Edits to a minibinder against an M67 family metallopeptidase

The target is an M67 family metallopeptidase from a Rhodospirillaceae bacterium.

Target sequence: MPADQRTAIAAHVEADYPSEACGLLLGQRRNDRVLISQAVASANVSDQPHHRFEIDPVLRLRLQKAAREGGAAILGHYHSHPNGAARPSATDRAGIYEPDLVWLIAAVKDGSLLEIAAYTPWADGDGFDEVELSENLGTTK

Starting binder sequence: QEVKMKLEIKGNIATLKAAVKSKEQAAEAIDIGQTILYVLPHKYPGITKKLFARLMRMIEAEAKKSIKTGIFNIKLPLKQ

Folding the sequences together gives this model.
Amino acid sequence: MPADQRTAIAAHVEADYPSEACGLLLGQRRNDRVLISQAVASANVSDQPHHRFEIDPVLRLRLQKAAREGGAAILGHYHSHPNGAARPSATDRAGIYEPDLVWLIAAVKDGSLLEIAAYTPWADGDGFDEVELSENLGTTK
Amino acid sequence: QEVKMKLEIKGNIATLKAAVKSKEQAAEAIDIGQTILYVLPHKYPGITKKLFARLMRMIEAEAKKSIKTGIFNIKLPLKQ
Repeated sequence: MPADQRTAIAAHVEADYPSEACGLLLGQRRNDRVLISQAVASANVSDQPHHRFEIDPVLRLRLQKAAREGGAAILGHYHSHPNGAARPSATDRAGIYEPDLVWLIAAVKDGSLLEIAAYTPWADGDGFDEVELSENLGTTK
Repeated sequence: QEVKMKLEIKGNIATLKAAVKSKEQAAEAIDIGQTILYVLPHKYPGITKKLFARLMRMIEAEAKKSIKTGIFNIKLPLKQ
């Protein structure tokens, strides 16, 4: 993932603290790697934004149409945990409806980003594997 | 050029209807239908992960048929 996109995620999750920030990850799949090229911030449209995230469906539709027209594909999403834990919650596990998508979870504590961790859901949607997140278009899973 | 998707929810059935006049409009119907499906589990907990996957396939199949029929018209059950 490019450093400027990591910086954009950091700015977003810190600005939205103590609400969960969220957004979509764009890029391409090459071989067995997920190559994230862009992070696109979303409004969190949840009615409980301190504890849950919901991607804005208008943004999702716009980006999905752009992908069909030759743009970068939607590879996954990111969201923040304002409790400082970069691990999937029970709510996160209950929300796995697209097991092919990568999840980035940003731990935010006292308004500061602590870490970003990457996860891939299990095929059955019951859990996650943690995967490597690298800056130089390296490897996620 | 743009697809006008009509959504009606009665009970536990979401009905999606649109005219489809091209392959491009069939692809747009998929995008709109999938976007609607992505938000439905937040309000309809009867949509299990298994049902969700089936509904995704139903949307894609109806869009493919709509190229020949000219109409995207599908009923999505919101619980099993």

All structures and binding changes described here are computational predictions, not measurements.

Trial 1 introduces E28F/P41F into the starting design, the initial baseline, and the predicted complex is far weaker. Both positions lie in the binder's first helix, where E28 forms a salt bridge with target K65 and P41 rests against target Y97. The variant has no reliable bound arrangement, so the phenylalanines' contacts are unknown. Either ring may be too bulky for its site, and the starting design stays.

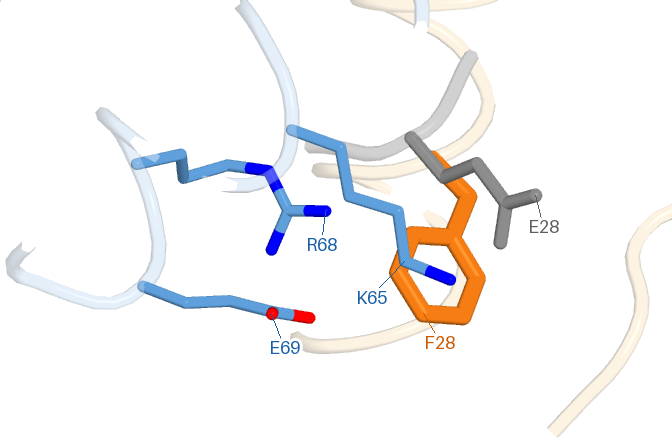
The E28F edit near target K65, R68 and E69, with the old side chain in gray, the new one in orange and target residues in blue. Dashes in these pictures mark polar contacts in a single prediction; the text goes by what most predictions agree on, which may be fewer bonds.

In trial 2, the A27N/P41V form is predicted to perform better than the baseline. In the first helix, N27 lies against target R68 as alanine does, and V41 takes over proline's contact with target Y97, while binder D31 stops packing on R68 but keeps its salt bridge. These contacts do not explain the gain. Valine may help by restoring the backbone NH that proline denies a helix, though neither edit is tested alone. Both enter the baseline.

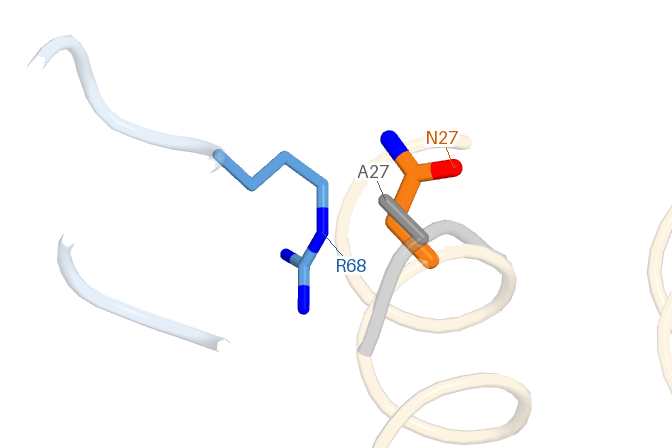
The A27N edit beside target R68.

If Q34T/F52Y were made, as in trial 3, binding would be expected to stay about the same. Threonine preserves the hydrogen bond from binder position 34 to target Q64. In the second helix, Y52 keeps the contact with target Y97 and also reaches E98, while binder Y38 gains packing and a backbone hydrogen bond with target I55. Both edits retain the chemistry they replace, which may be why they are tolerated. Neither is kept.

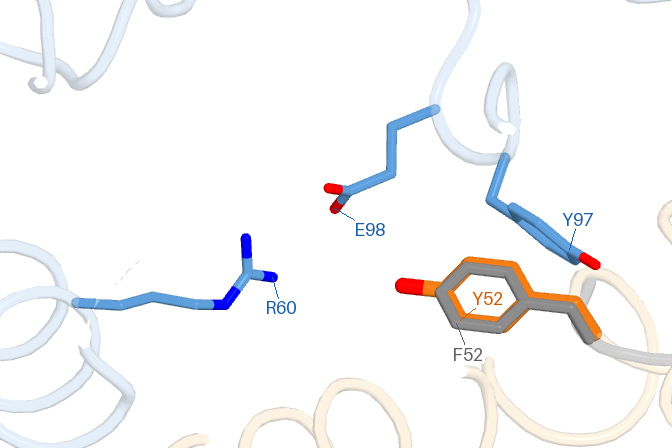
The F52Y edit among target R60, Y97 and E98.

Trial 4, E28W/V41T, renders the binder less potent in the prediction. W28 gives up the salt bridge with target K65 and spreads across L61 and K65, while binder D31 loses its packing on K65. T41 still meets target Y97, but with a hydroxyl in place of one of valine's methyl groups. Bulk at 28 or polarity at 41 could be the cost, and the baseline is unchanged.

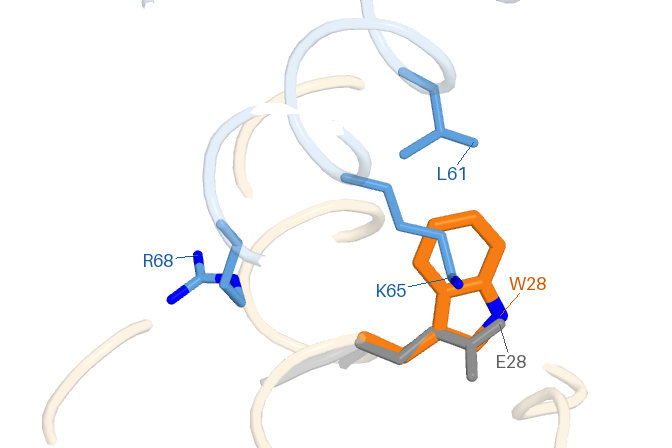
The E28W edit near target L61, K65 and R68.

When trial 5 introduces D31N/V39N, the modelled complex is much weaker, with no dependable placement of the binder. In the baseline, binder D31 hydrogen-bonds to target Q64, lies against Q64 and K65, and forms a salt bridge with R68. Two turns along the helix, V39 covers target P57. The pair removes a charge from the first site and makes the second polar, and either could be damaging. It is dropped.

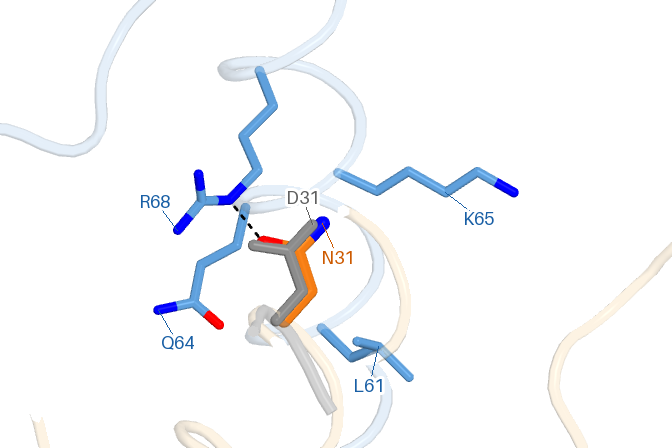
The D31N edit with target L61, Q64, K65 and R68.

In trial 6, the N27W/Y38W form is computed to perform worse than the baseline. W27 stays on target R68, and W38 extends tyrosine's contact with target R60 to Y97 and E98. The broader contact brings no net benefit, perhaps because large, mostly nonpolar rings are a poor match for these charged surroundings. Neither edit is carried forward.

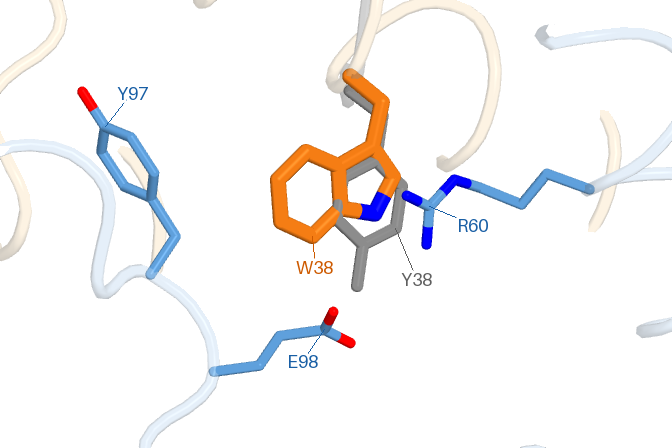
The Y38W edit among target R60, Y97 and E98.

With A19P/Y38R, trial 7, binding is predicted to improve. Position 19, in the binder's second strand, has no persistent target contact as either residue. R38 still lies along target R60, despite their like charges, and adds a salt bridge with target E98. Elsewhere, binder F52 gains contact with E98, while D31 loses its packing on target K65 and Q34 its hydrogen bond to target Q64. The new charge pair is the likeliest source of the gain, although an indirect effect of the proline cannot be excluded. Both edits join the baseline.

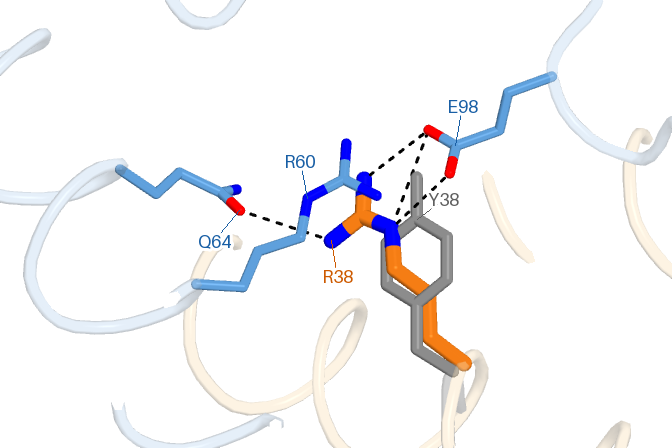
The Y38R edit with target R60, Q64 and E98.

Trial 8, L7A/H42R, leaves the binder's predicted potency essentially unchanged. Position 7, in the first strand, has no lasting contact with the target before or after. R42 keeps histidine's packing on target E54 and adds a salt bridge to it, but the backbone of binder I47 loses a hydrogen bond to target Y97. These changes may cancel, or the bridge may simply be worth little. The baseline stands.

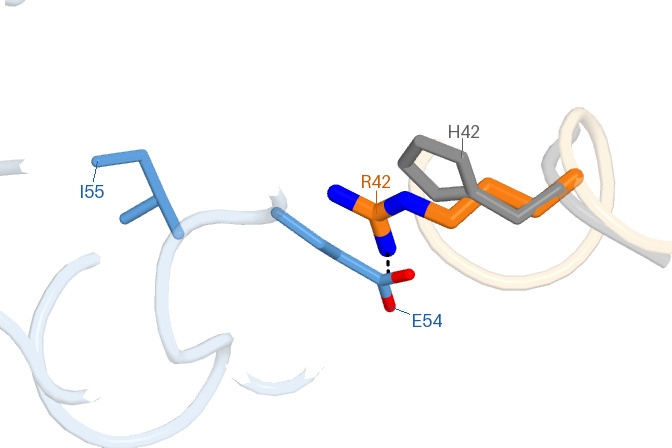
The H42R edit beside target E54 and I55.

When D31G/K49E is introduced in trial 9, the predicted complex is far weaker and has no trustworthy structure. Glycine removes the side chain that pairs with target R68, and it also tends to destabilize helices. In the baseline's second helix, K49 hydrogen-bonds to the backbone of target R93 and G125 and lies against A94, I96 and Y97. Glutamate cannot donate those bonds and would put negative charge near target D124 and D126. Either edit could account for the loss, and both are discarded.

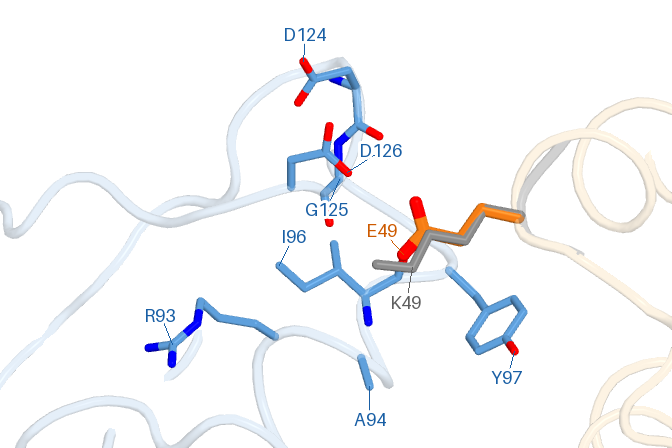
The K49E variant laid onto the earlier design's pose, near target R93, I96, Y97, D124, G125 and D126.

In trial 10, the D31A/T48F form is predicted to perform far worse than the baseline. A31 only grazes target L61, Q64 and R68, and the salt bridge is gone. Binder loop residue T48 brushes target Y97, whereas F48 finds no consistent partner. A new hydrogen bond from binder T35 to target Q64 does not compensate. Losing the aspartate is the more evident explanation, though the loop edit may contribute. Neither is retained.

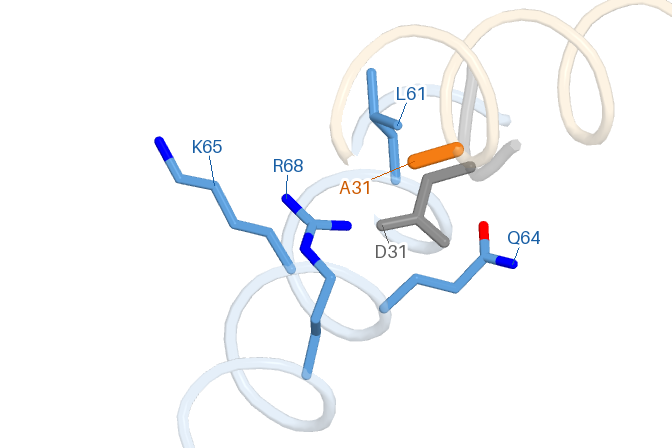
The D31A edit facing target L61, Q64, K65 and R68.

If D31W/F52N were made, as in trial 11, binding would be expected to suffer severely. No convincing complex emerges. Tryptophan puts a large neutral ring where the binder's aspartate pairs with target R68, and asparagine removes the ring that rests on target Y97 and E98. With both ends of the interface altered, the blame cannot be assigned. The baseline is kept.

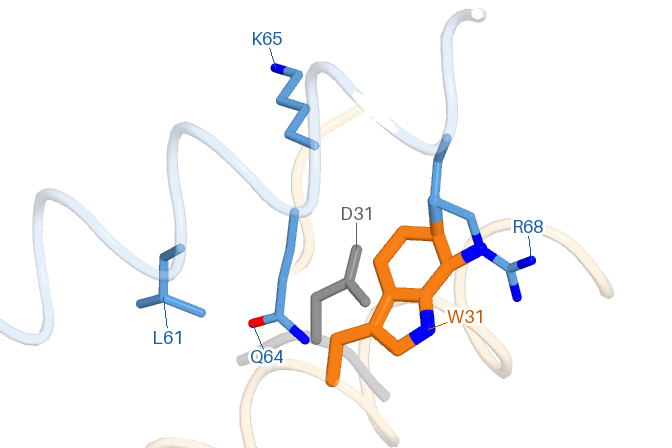
The D31W edit near target L61, Q64, K65 and R68.

Trial 12, D31N/M56L, lowers the binder's predicted potency. N31 hydrogen-bonds to target R68, replacing the salt bridge and the packing on target Q64. In the second helix, L56 loses methionine's faint contact with target E98. Asparagine is nearly the shape of aspartate, so the result suggests that the charge itself matters. The loss is milder than with D31N/V39N, hinting that V39N does harm of its own, although the baselines differ. This pair is also set aside.

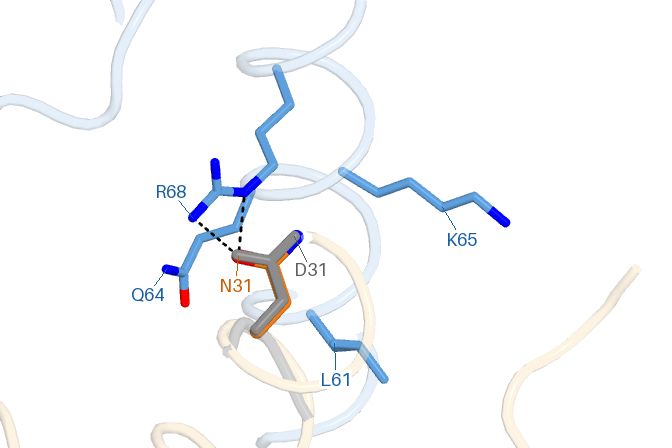
The D31N edit among target L61, Q64, K65 and R68.

When trial 13 introduces N27E/I32A, the computed complex is weaker. E27 lies against target R68 as asparagine does, without forming a salt bridge. In the same helix, I32 packs against target L61, which the short A32 can hardly reach. Losing this hydrophobic contact is the more plausible cause, and neither edit is adopted.

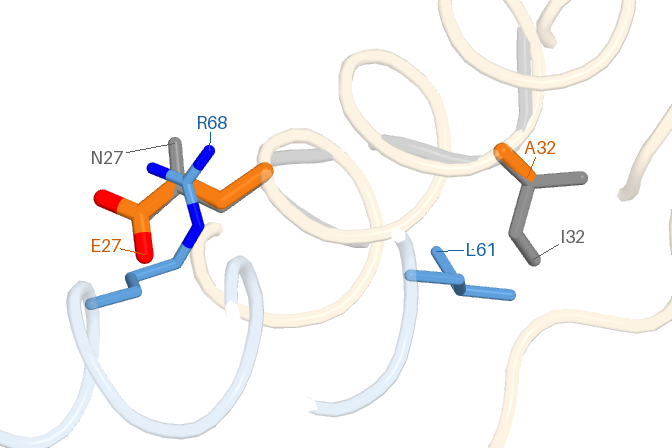
The N27E/I32A edits with target L61 and R68.

In trial 14, the E28M/K49M form is predicted to perform on a par with the baseline. Binder E28 has no steady target contact in this baseline, and neither does M28. M49 gives up lysine's backbone hydrogen bonds but packs against target I96, Y97, P99, D124 and G125. Meanwhile binder T35 gains a hydrogen bond to target Q64, and D31 stops packing on it. Added packing at 49 may offset the lost bonds, suggesting that a positive charge is optional there. The baseline does not change.

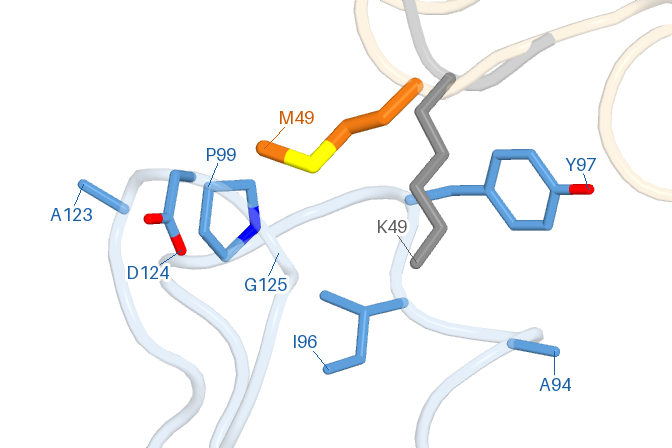
The K49M edit among target I96, Y97, P99, D124 and G125.

With E28D/I32F, trial 15, binding is predicted to be compromised. D28 forms a salt bridge with target K65, and F32 keeps the contact with target L61, but binder E24 comes close to the like-charged target E69. That repulsion, or a poorer fit of the rigid ring against leucine, may outweigh the bridge. Both edits are left behind.

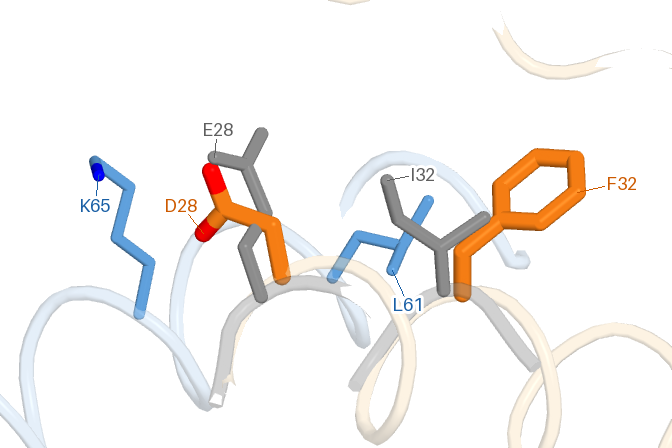
The E28D/I32F edits beside target L61 and K65.

Trial 16, I30K/M58K, makes the binder more potent in the prediction. I30, in the first helix, only skims target R68, and K30 has no regular target contact. Position 58, in the second helix, has none as either residue. Binder T35 gains a hydrogen bond to target Q64, while N27 leaves target R68. The contacts offer no clear explanation, though replacing two hydrophobic side chains with lysines may subtly reposition the helices. Both edits are kept.

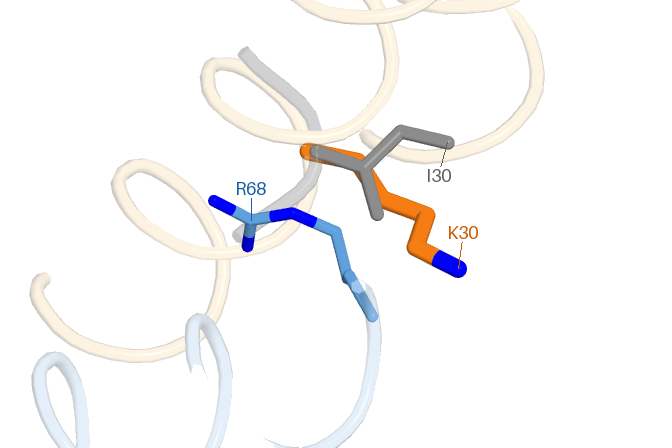
The I30K edit near target R68.

The best design overall carries A19P/A27N/I30K/Y38R/P41V/M58K. It has a confidently modelled interface and is predicted to bind far better than the starting design.

Final binder sequence: QEVKMKLEIKGNIATLKAPVKSKEQANEAKDIGQTILRVLVHKYPGITKKLFARLMRKIEAEAKKSIKTGIFNIKLPLKQ

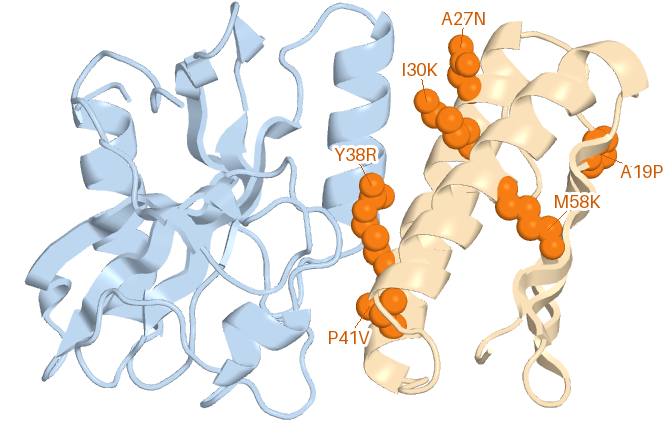
The final complex, with the target in pale blue, the binder in pale orange and the side chains that differ from the start as orange spheres.

The predictions favor a binder whose first helix presents acidic residues to target R68, with the caveat that every edit is tested in a pair. Binder D31 has the strongest support, since every variant that replaces it fares worse, and in the final design E24 also pairs with R68 while E28 packs against it. Further along, they favor medium-sized aliphatic side chains, with binder I32 on target L61, V39 on P57 and V41 on Y97. Binder T35 sits against target P57, R60 and L61 and hydrogen-bonds to Q64. Arginine at binder position 38 suits target E98, and either histidine or arginine at 42 suits target E54.

On the second helix, the predictions favor a long side chain at 49, lysine or methionine, against the target loop around I96 and Y97, and an aromatic ring at 52 against target Y97 and E98. They argue against removing the charge at binder position 31, against alanine or phenylalanine at 32, and more tentatively against large rings at 27, 28, 38 and 41, glutamate at 49 and asparagine at 39 or 52. Extra contacts alone are a poor guide, since neither broader packing nor an added salt bridge reliably improves predicted binding to this target.